Q: A phenylalanine juts from a helix of this DUF892 family protein, in the site facing an 87-residue minibinder. How does the binder meet it?

Target: MSDKLSSPRDLFLQLLGQMLWVERMLVFEVLPTLRKQVRSESLVAAVEEHLAQTHGHVARVEEAFRALGAEPASARSAPAAALAAEHGEVVAKIAEPRLADLFHAGAAIQTEHLELAGYEVLIELARALGREEVVGSLAQNRDEEAQALERLREVAGRLRDELSA

Starting binder: GVSVKKLVKEMEKNKDDFDKVGKIFDKALKILKKDKDVDDLKKVKDFLFKEAAKANPDDKDFFYELLDKLFNVMDPKTRKKFYKLLL

This is the structural model for those sequences.
């Protein structure tokens, strides 16, 4: 029974678990670590704002589990784990801080795209389940990720300009 | 009594024996459910993430399951406090 995903609810909870894993990794490990590594003031500000938002994302994902009568249970996201590993490996090779900051911004942009794609599928499943309050909560997370992505694009542009000066 | 700091050291000592780590973790979790001490939460979190990073692929899920239990103990007030500690 638990080995097969035989219903929209089963698939929703599996993918919600993968999103929970990503958001928890971000809020409790990845973003606090990144905060200590970044140098540019605009990137620091973007990371700090996103860290605060990600705290709320975790809470809303957990609430979505409970709305469906389930206990929050994470499931590891192989794509997110791979992005984090590449980020650590490549950034270790970068000696110049401004270049490292641009790479940090780029890696964060990649993560935001993965999360946006994940939330789109989750929202469609929540709609199929008729859970409008869950749709609303997940849409708030998705919109905050889209907002974070746009800020990271602006920061990346500024960092590129600083490298060109 | 028994402190979370001592229990983390015991988990480190027994890190290759998952049955023992699980039992020691359960003791730490019981204390954390009562105390909600964010410095102690951080000590347990740091151990589990470190071991998950080092673990071979087949063993990583053990540590992530313990992290699930740890994170599920935090109420919203405790999470907010924990978040500020990480900054």
């Amino acid at each position: 029974m638990s080995d097969k995903l035989s219903s929209p609810r089963d698939l929703f909870l599996q993918l919600l678990g993968q999103m929970l894993w990503v958001e928890r990794m971000l809020v409790f490990e990845v973003l606090p670590t990144l905060r200590k590594q970044v140098r540019s003031e605009s990137l620091v500000a973007a990371v700090e704002e996103h860290l605060a938002q990600t705290h709320g994302h975790v809470a809303r994902v957990e609430e979505a589990f409970r709305a469906l009568g389930a206990e929050p249970a994470s499931a590891r996201s192989a794509p997110a784990a791979a992005l984090a590993a590449e980020h650590g490996e490549v950034v270790a090779k970068i000696a110049e801080p401004r270049l490292a900051d641009l790479f940090h911004a780029g890696a964060a942009i990649q993560t935001e795209h993965l999360e946006l794609a994940g939330y789109e599928v989750l929202i469609e499943l929540a709609r199929a389940l008729g859970r409008e309050e869950v749709v609303g909560s997940l849409a708030q997370n998705r919109d905050e990720e889209a907002q974070a992505l746009e800020r990271l694009r602006e920061v990346a542009g500024r960092l590129r300009d600083e490298l060109s000066a | 009594g028994v402190s979370v700091k001592k229990l983390v050291k015991e988990m480190e000592k027994n890190k290759d024996d998952f049955d023992k780590v699980g039992k020691i973790f359960d003791k730490a979790l019981k204390i954390l459910k009562k105390d909600k001490d964010v410095d102690d939460l951080k000590k347990v979190k740091d151990f589990l993430f470190k071991e998950a990073a080092k673990a071979n692929p087949d063993d990583k899920d053990f540590f992530y399951e313990l992290l699930d239990k740890l994170f599920n103990v935090m109420d919203p007030k405790t999470r907010k406090k924990f978040y500020k500690l990480l900054l």

A: All structures and binding changes here are computed, with no measurement to confirm them. That phenylalanine, target F28, is surrounded by binder K45, F71, M74, F82 and L86. Nearby, binder D68 forms a salt bridge with target R24, and binder Y64 lies against target W21.

Q: What comes of R to K at position 79 with Y to A at position 83, in the binder's fifth helix?

A: Predicted affinity rises, making this variant the current lead. K79 keeps the salt bridge to target E62 but leaves H55. A83 touches target H55, giving up the tyrosine's contacts with L51 and A52. Less bulk may let the helix settle better, though neither mutation is tested alone.

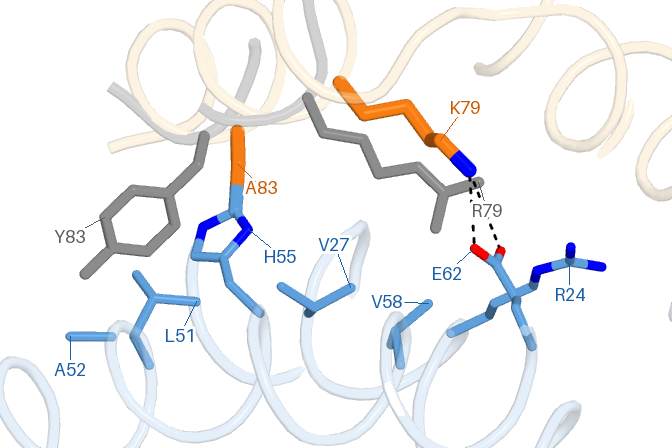
Positions 79 (R to K) and 83 (Y to A), old side chains gray and new orange, with target L51, A52, H55 and E62 in blue. Here and below, any dashes link polar atoms that lie close in one sampled model; only those that persist from model to model count as bonds in the text.

Q: And L to N at position 86 with L to A at position 87?

A: Predicted affinity is essentially unchanged, so the current lead stays. N86 keeps target F28 but loses P32, and A87 only grazes target L51. Some polar bonds elsewhere vanish too, and the contacts do not explain why these losses are tolerated.

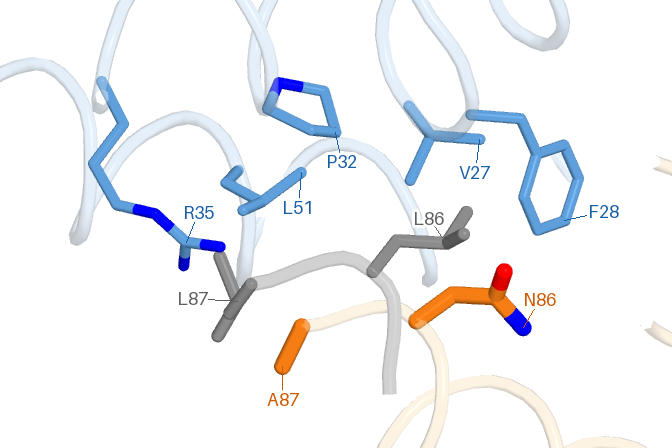
Positions 86 (L to N) and 87 (L to A), with target F28, P32 and L51.

Q: What about F to N at position 49 with F to M at position 71?

A: Predicted affinity falls sharply. Binder F49 covers target M25, F28 and E29, while F71 rests on target R24 and F28. Without these rings the binder cannot be placed reliably, suggesting that one or both supply important nonpolar packing.

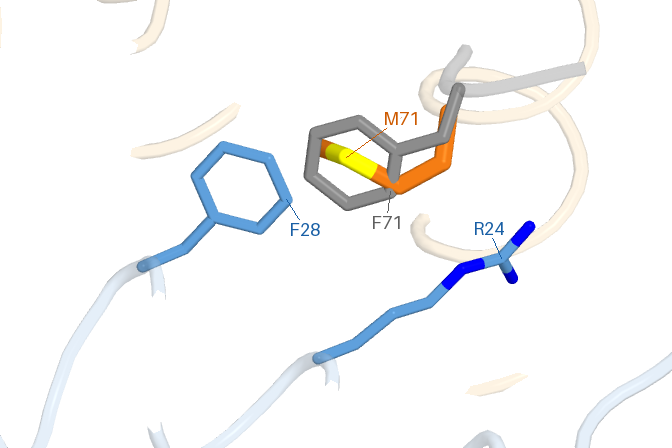
F to M at position 71, with target R24 and F28.

Q: How does D to S at position 75 fare with F to L at position 82?

A: The pair is predicted to improve binding and joins the current lead. Loop position 75 makes no lasting target contact either way. L82 still touches target F28, and binder K79 now reaches that ring too, perhaps because leucine leaves more room.

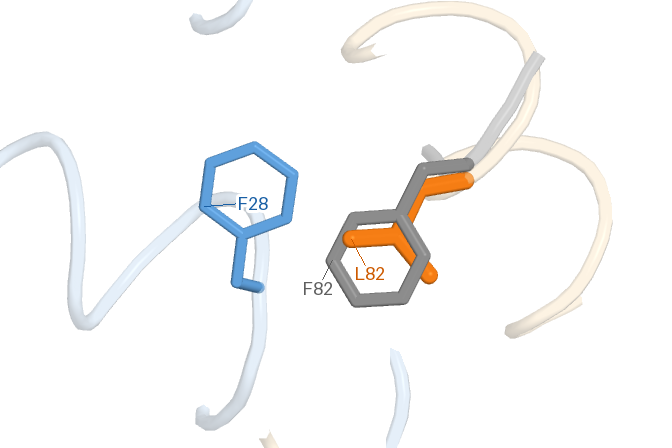
F to L at position 82, with target F28.

Q: Y to N at position 64, with L to E at position 86?

A: This variant is predicted to impair binding severely. In helix 4, N64 merely brushes target W21, where tyrosine packs against it. E86 keeps target F28 and P32 and adds a backbone hydrogen bond to K36, but brings its negative charge near E29. Lost aromatic packing and repulsion may both contribute.

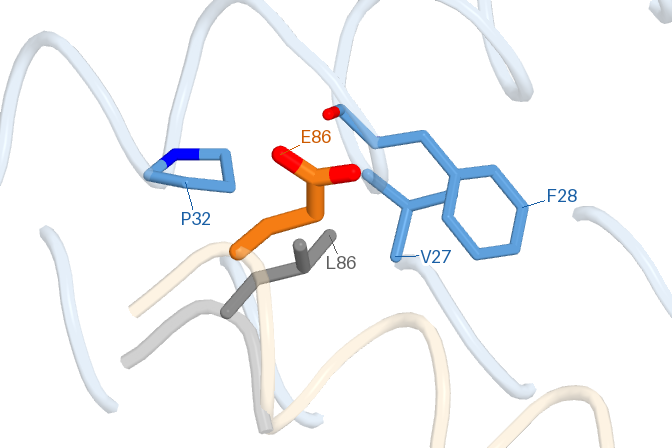
L to E at position 86, with target V27, F28 and P32.

Q: Suppose Y to N at position 64 comes with E to K at position 65?

A: Predicted affinity falls steeply. N64 trades packing on target W21 for a hydrogen bond, and position 65 has no stable target contact before or after. Binder N72 also loses its bonds to target R24 and P72. A small amide seems a poor substitute for a broad ring against tryptophan.

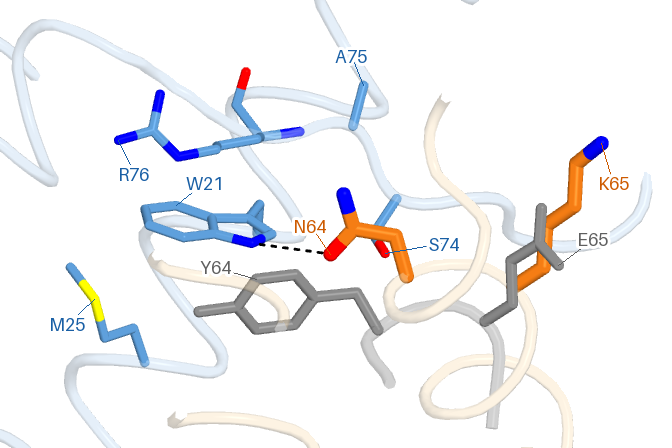
Positions 64 (Y to N) and 65 (E to K), with target W21, S74 and R76.

Q: And Y to N at position 64 with D to N at position 68?

A: There is a large fall in predicted affinity. N64 hydrogen-bonds to target W21 and S74 in place of the ring packing, and N68 reduces the salt bridge with target R24 to a hydrogen bond. The new bonds apparently cannot repay those losses.

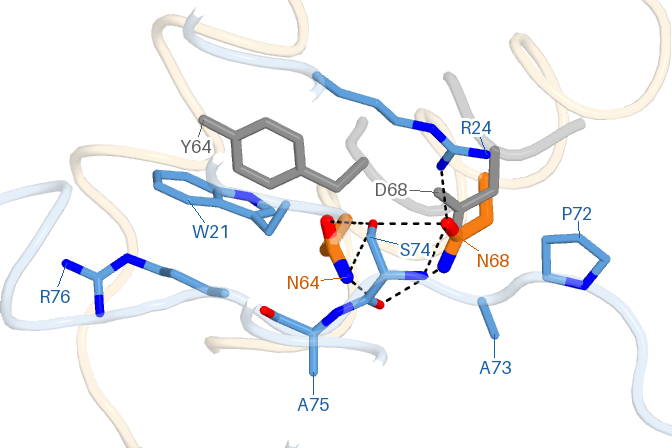
Positions 64 (Y to N) and 68 (D to N), with target W21, R24 and S74.

Q: What does D to N at position 68 do alongside L to E at position 86?

A: Together they are predicted to impair binding greatly. Neutral N68 still bonds to target R24 but cannot balance its charge. E86 holds target P32 and loses F28, so either mutation could be responsible.

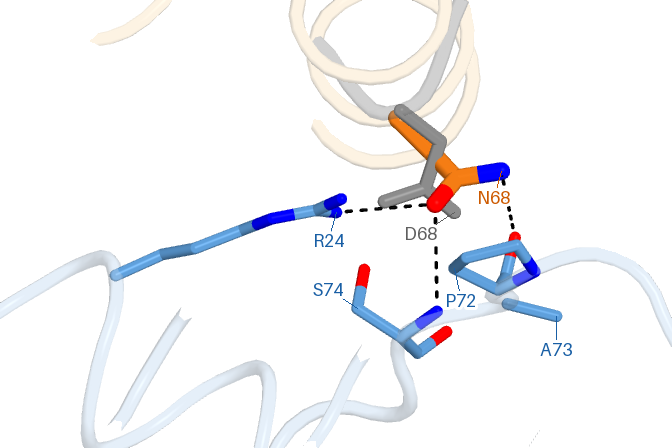
D to N at position 68, with target R24, P72 and S74.

Q: How about D to G at position 16 with D to N at position 68?

A: Predicted affinity falls a long way. Loop position 16 has no consistent target contact with either residue. N68 loses the salt bridge to target R24 and the packing on A73 and S74, making it the likelier cause, although glycine could also loosen the binder.

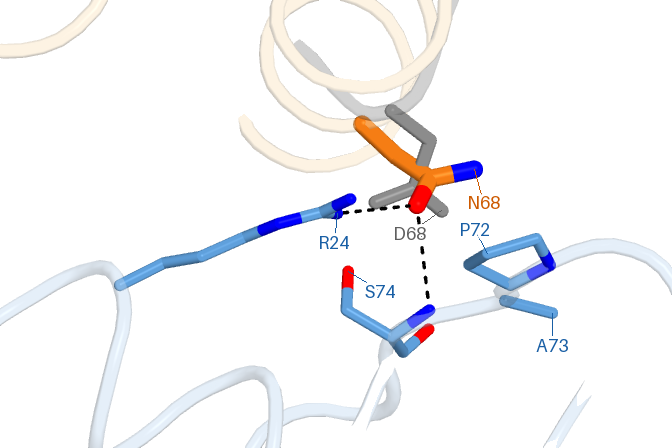
D to N at position 68, with target R24, A73 and S74.

Q: What follows from P to E at position 57 and L to S at position 67, both in helix 4?

A: Predicted affinity rises, and both mutations enter the current lead. E57 forms a salt bridge with target R76, where proline has no steady partner. Position 67 does not engage the target in either form, and binder D46 no longer sits close to the like charge of target E29. The new charge pair is a plausible explanation, but it is not isolated.

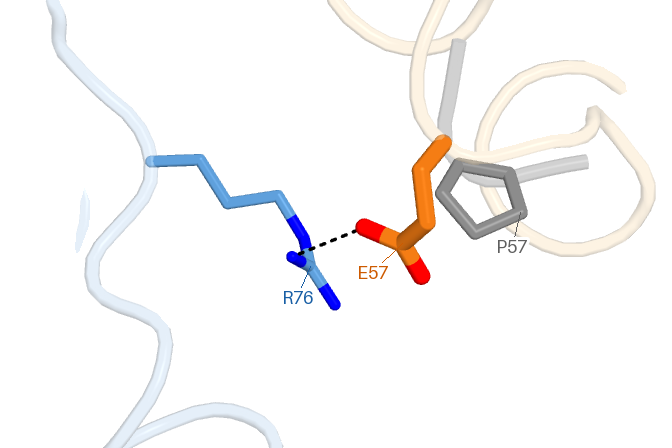
P to E at position 57, with target R76.

Q: Y to M at position 64, with L to F at position 82?

A: Predicted affinity falls. M64 touches target W21, S74, A75 and R76, yet binder E57 loses its salt bridge to R76. F82, like leucine, meets target F28. Methionine may disturb the charge pair, or the larger residue at 82 may fit less well.

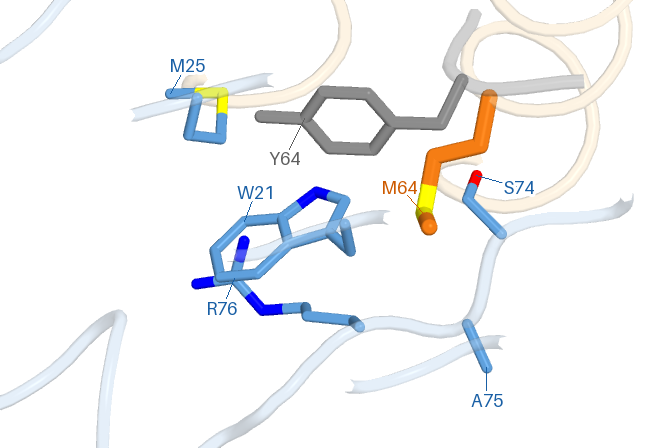
Y to M at position 64, with target W21, S74, A75 and R76.

Q: What happens with F to Y at position 71 and K to E at position 79?

A: They are predicted to impair binding badly, and no dependable arrangement of the complex emerges. Judging from the current lead, tyrosine may force a hydroxyl into the packing against target R24 and F28. Glutamate would put a like charge where K79 pairs with target E62.

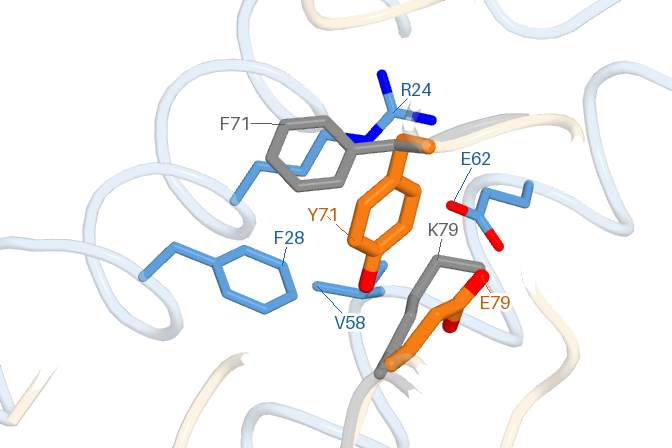
Positions 71 (F to Y) and 79 (K to E), overlaid on the earlier design's pose, with target R24, F28 and E62.

Q: And K to A at position 60 with F to R at position 71?

A: Predicted affinity falls sharply, leaving the binder's placement uncertain. Binder K60 lies against target R76 despite their shared charge, so alanine would remove packing along with repulsion. R71 would replace the ring touching target R24 and F28 with a positive charge, which R24 probably repels.

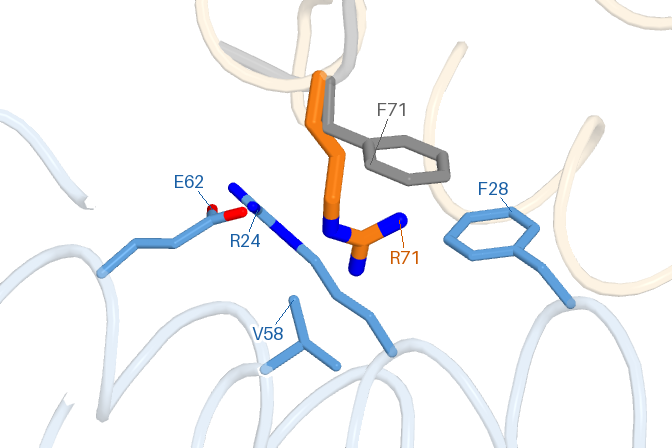
F to R at position 71, overlaid on the earlier design's pose, with target R24 and F28.

Q: Consider E to P at position 57 with D to N at position 68. How does that compare?

A: It is predicted to impair binding. P57 scarcely reaches target R76, and N68 offers target R24 only a hydrogen bond. Both salt bridges are gone, which likely accounts for the decline.

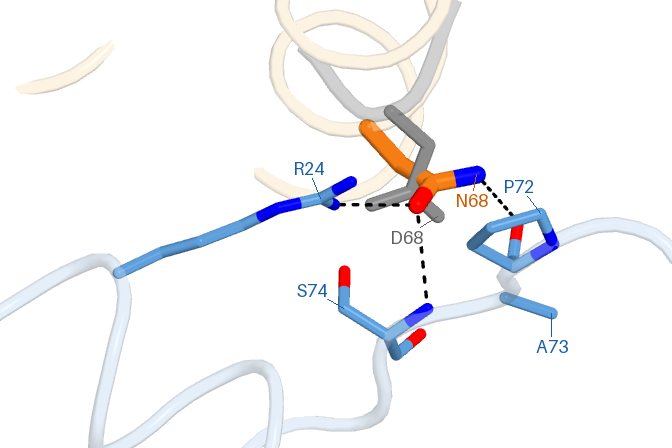
D to N at position 68, with target R24, P72, A73 and S74.

Q: What of N to H at position 72 with L to Y at position 82?

A: Predicted affinity falls heavily, with no trustworthy model of the new contacts. In the current lead, N72 hydrogen-bonds to target R24 and the P72 backbone, while L82 sits against target F28. Both replacements are larger and may crowd these spots.

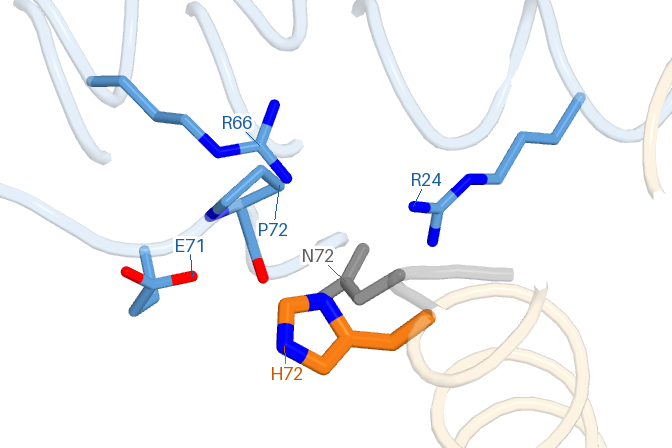
N to H at position 72, with target R24 and P72.

Q: D to N at position 68, with L to Y at position 86?

A: This combination is predicted to impair binding strongly. N68 gives up the salt bridge to target R24, and binder N72 loses its bond to that arginine. Y86 retains target F28 and P32 but drops the backbone bond to K36. The weakened network around R24 may be part of the cost.

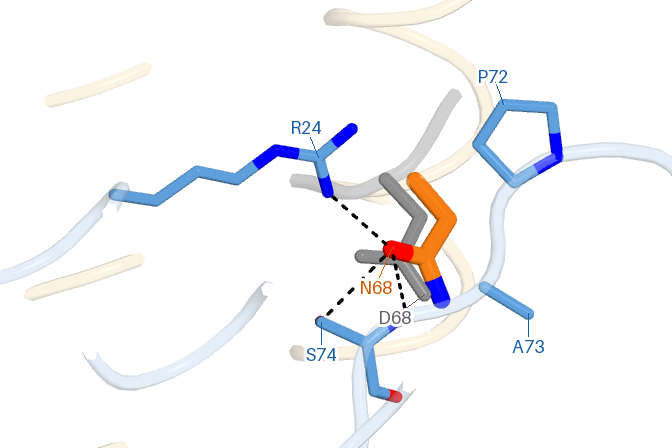
D to N at position 68, beside target R24 and P72 through S74.

Q: And E to R at position 57 with N to E at position 72?

A: Predicted affinity falls steeply, and the binder has no clear docking position. R57 would face target R76 with a like charge in place of a salt bridge. E72 lacks the amide that can donate a hydrogen bond to the target's P72 backbone. Either could be to blame.

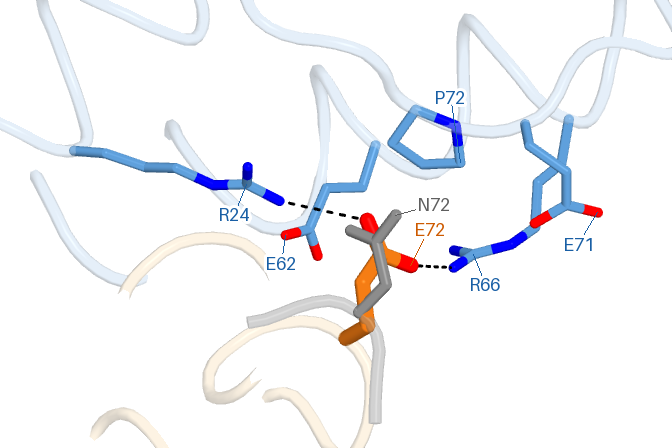
N to E at position 72, with target R24, E62, E71 and P72.

Q: Which design is best overall?

A: It carries P to E at position 57, L to S at position 67, D to S at position 75, R to K at position 79, F to L at position 82 and Y to A at position 83. Its predicted affinity is far above the starting binder's, and its interface is modelled with confidence.

Final binder: GVSVKKLVKEMEKNKDDFDKVGKIFDKALKILKKDKDVDDLKKVKDFLFKEAAKANEDDKDFFYELSDKLFNVMSPKTKKKLAKLLL

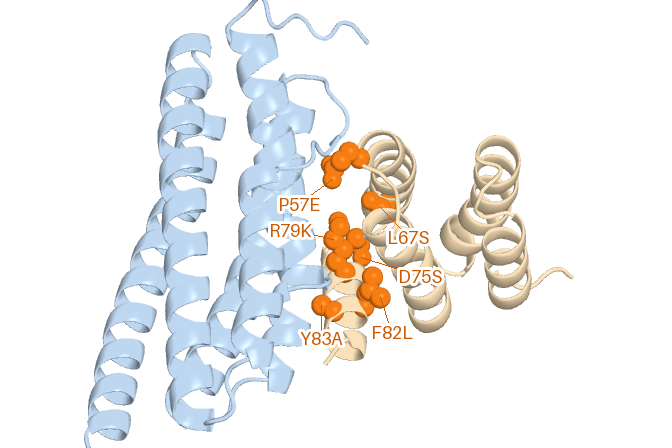
The whole final complex, with the target pale blue, the binder pale orange and side chains that differ from the start as orange spheres.

Q: So what does this target want from a binder?

A: The predictions favor a nonpolar enclosure for target F28, with binder phenylalanines at 49 and 71, leucines at 82 and 86, and a small residue at 83, though asparagine at 86 with alanine at 87 is tolerated. They also favor binder Y64 against target W21, and binder N72 bonding to target R24 and P72. Around this core they prefer opposite charges: binder D68 for target R24, E57 for target R76 and K79 for target E62.

Because the mutations come in pairs, each individual preference is an inference. Within that limit, the predictions argue against neutralizing binder position 68, reversing the charges at 57 or 79, replacing the rings at 49, 64 or 71, enlarging 72 or 82, and putting glutamate at 86.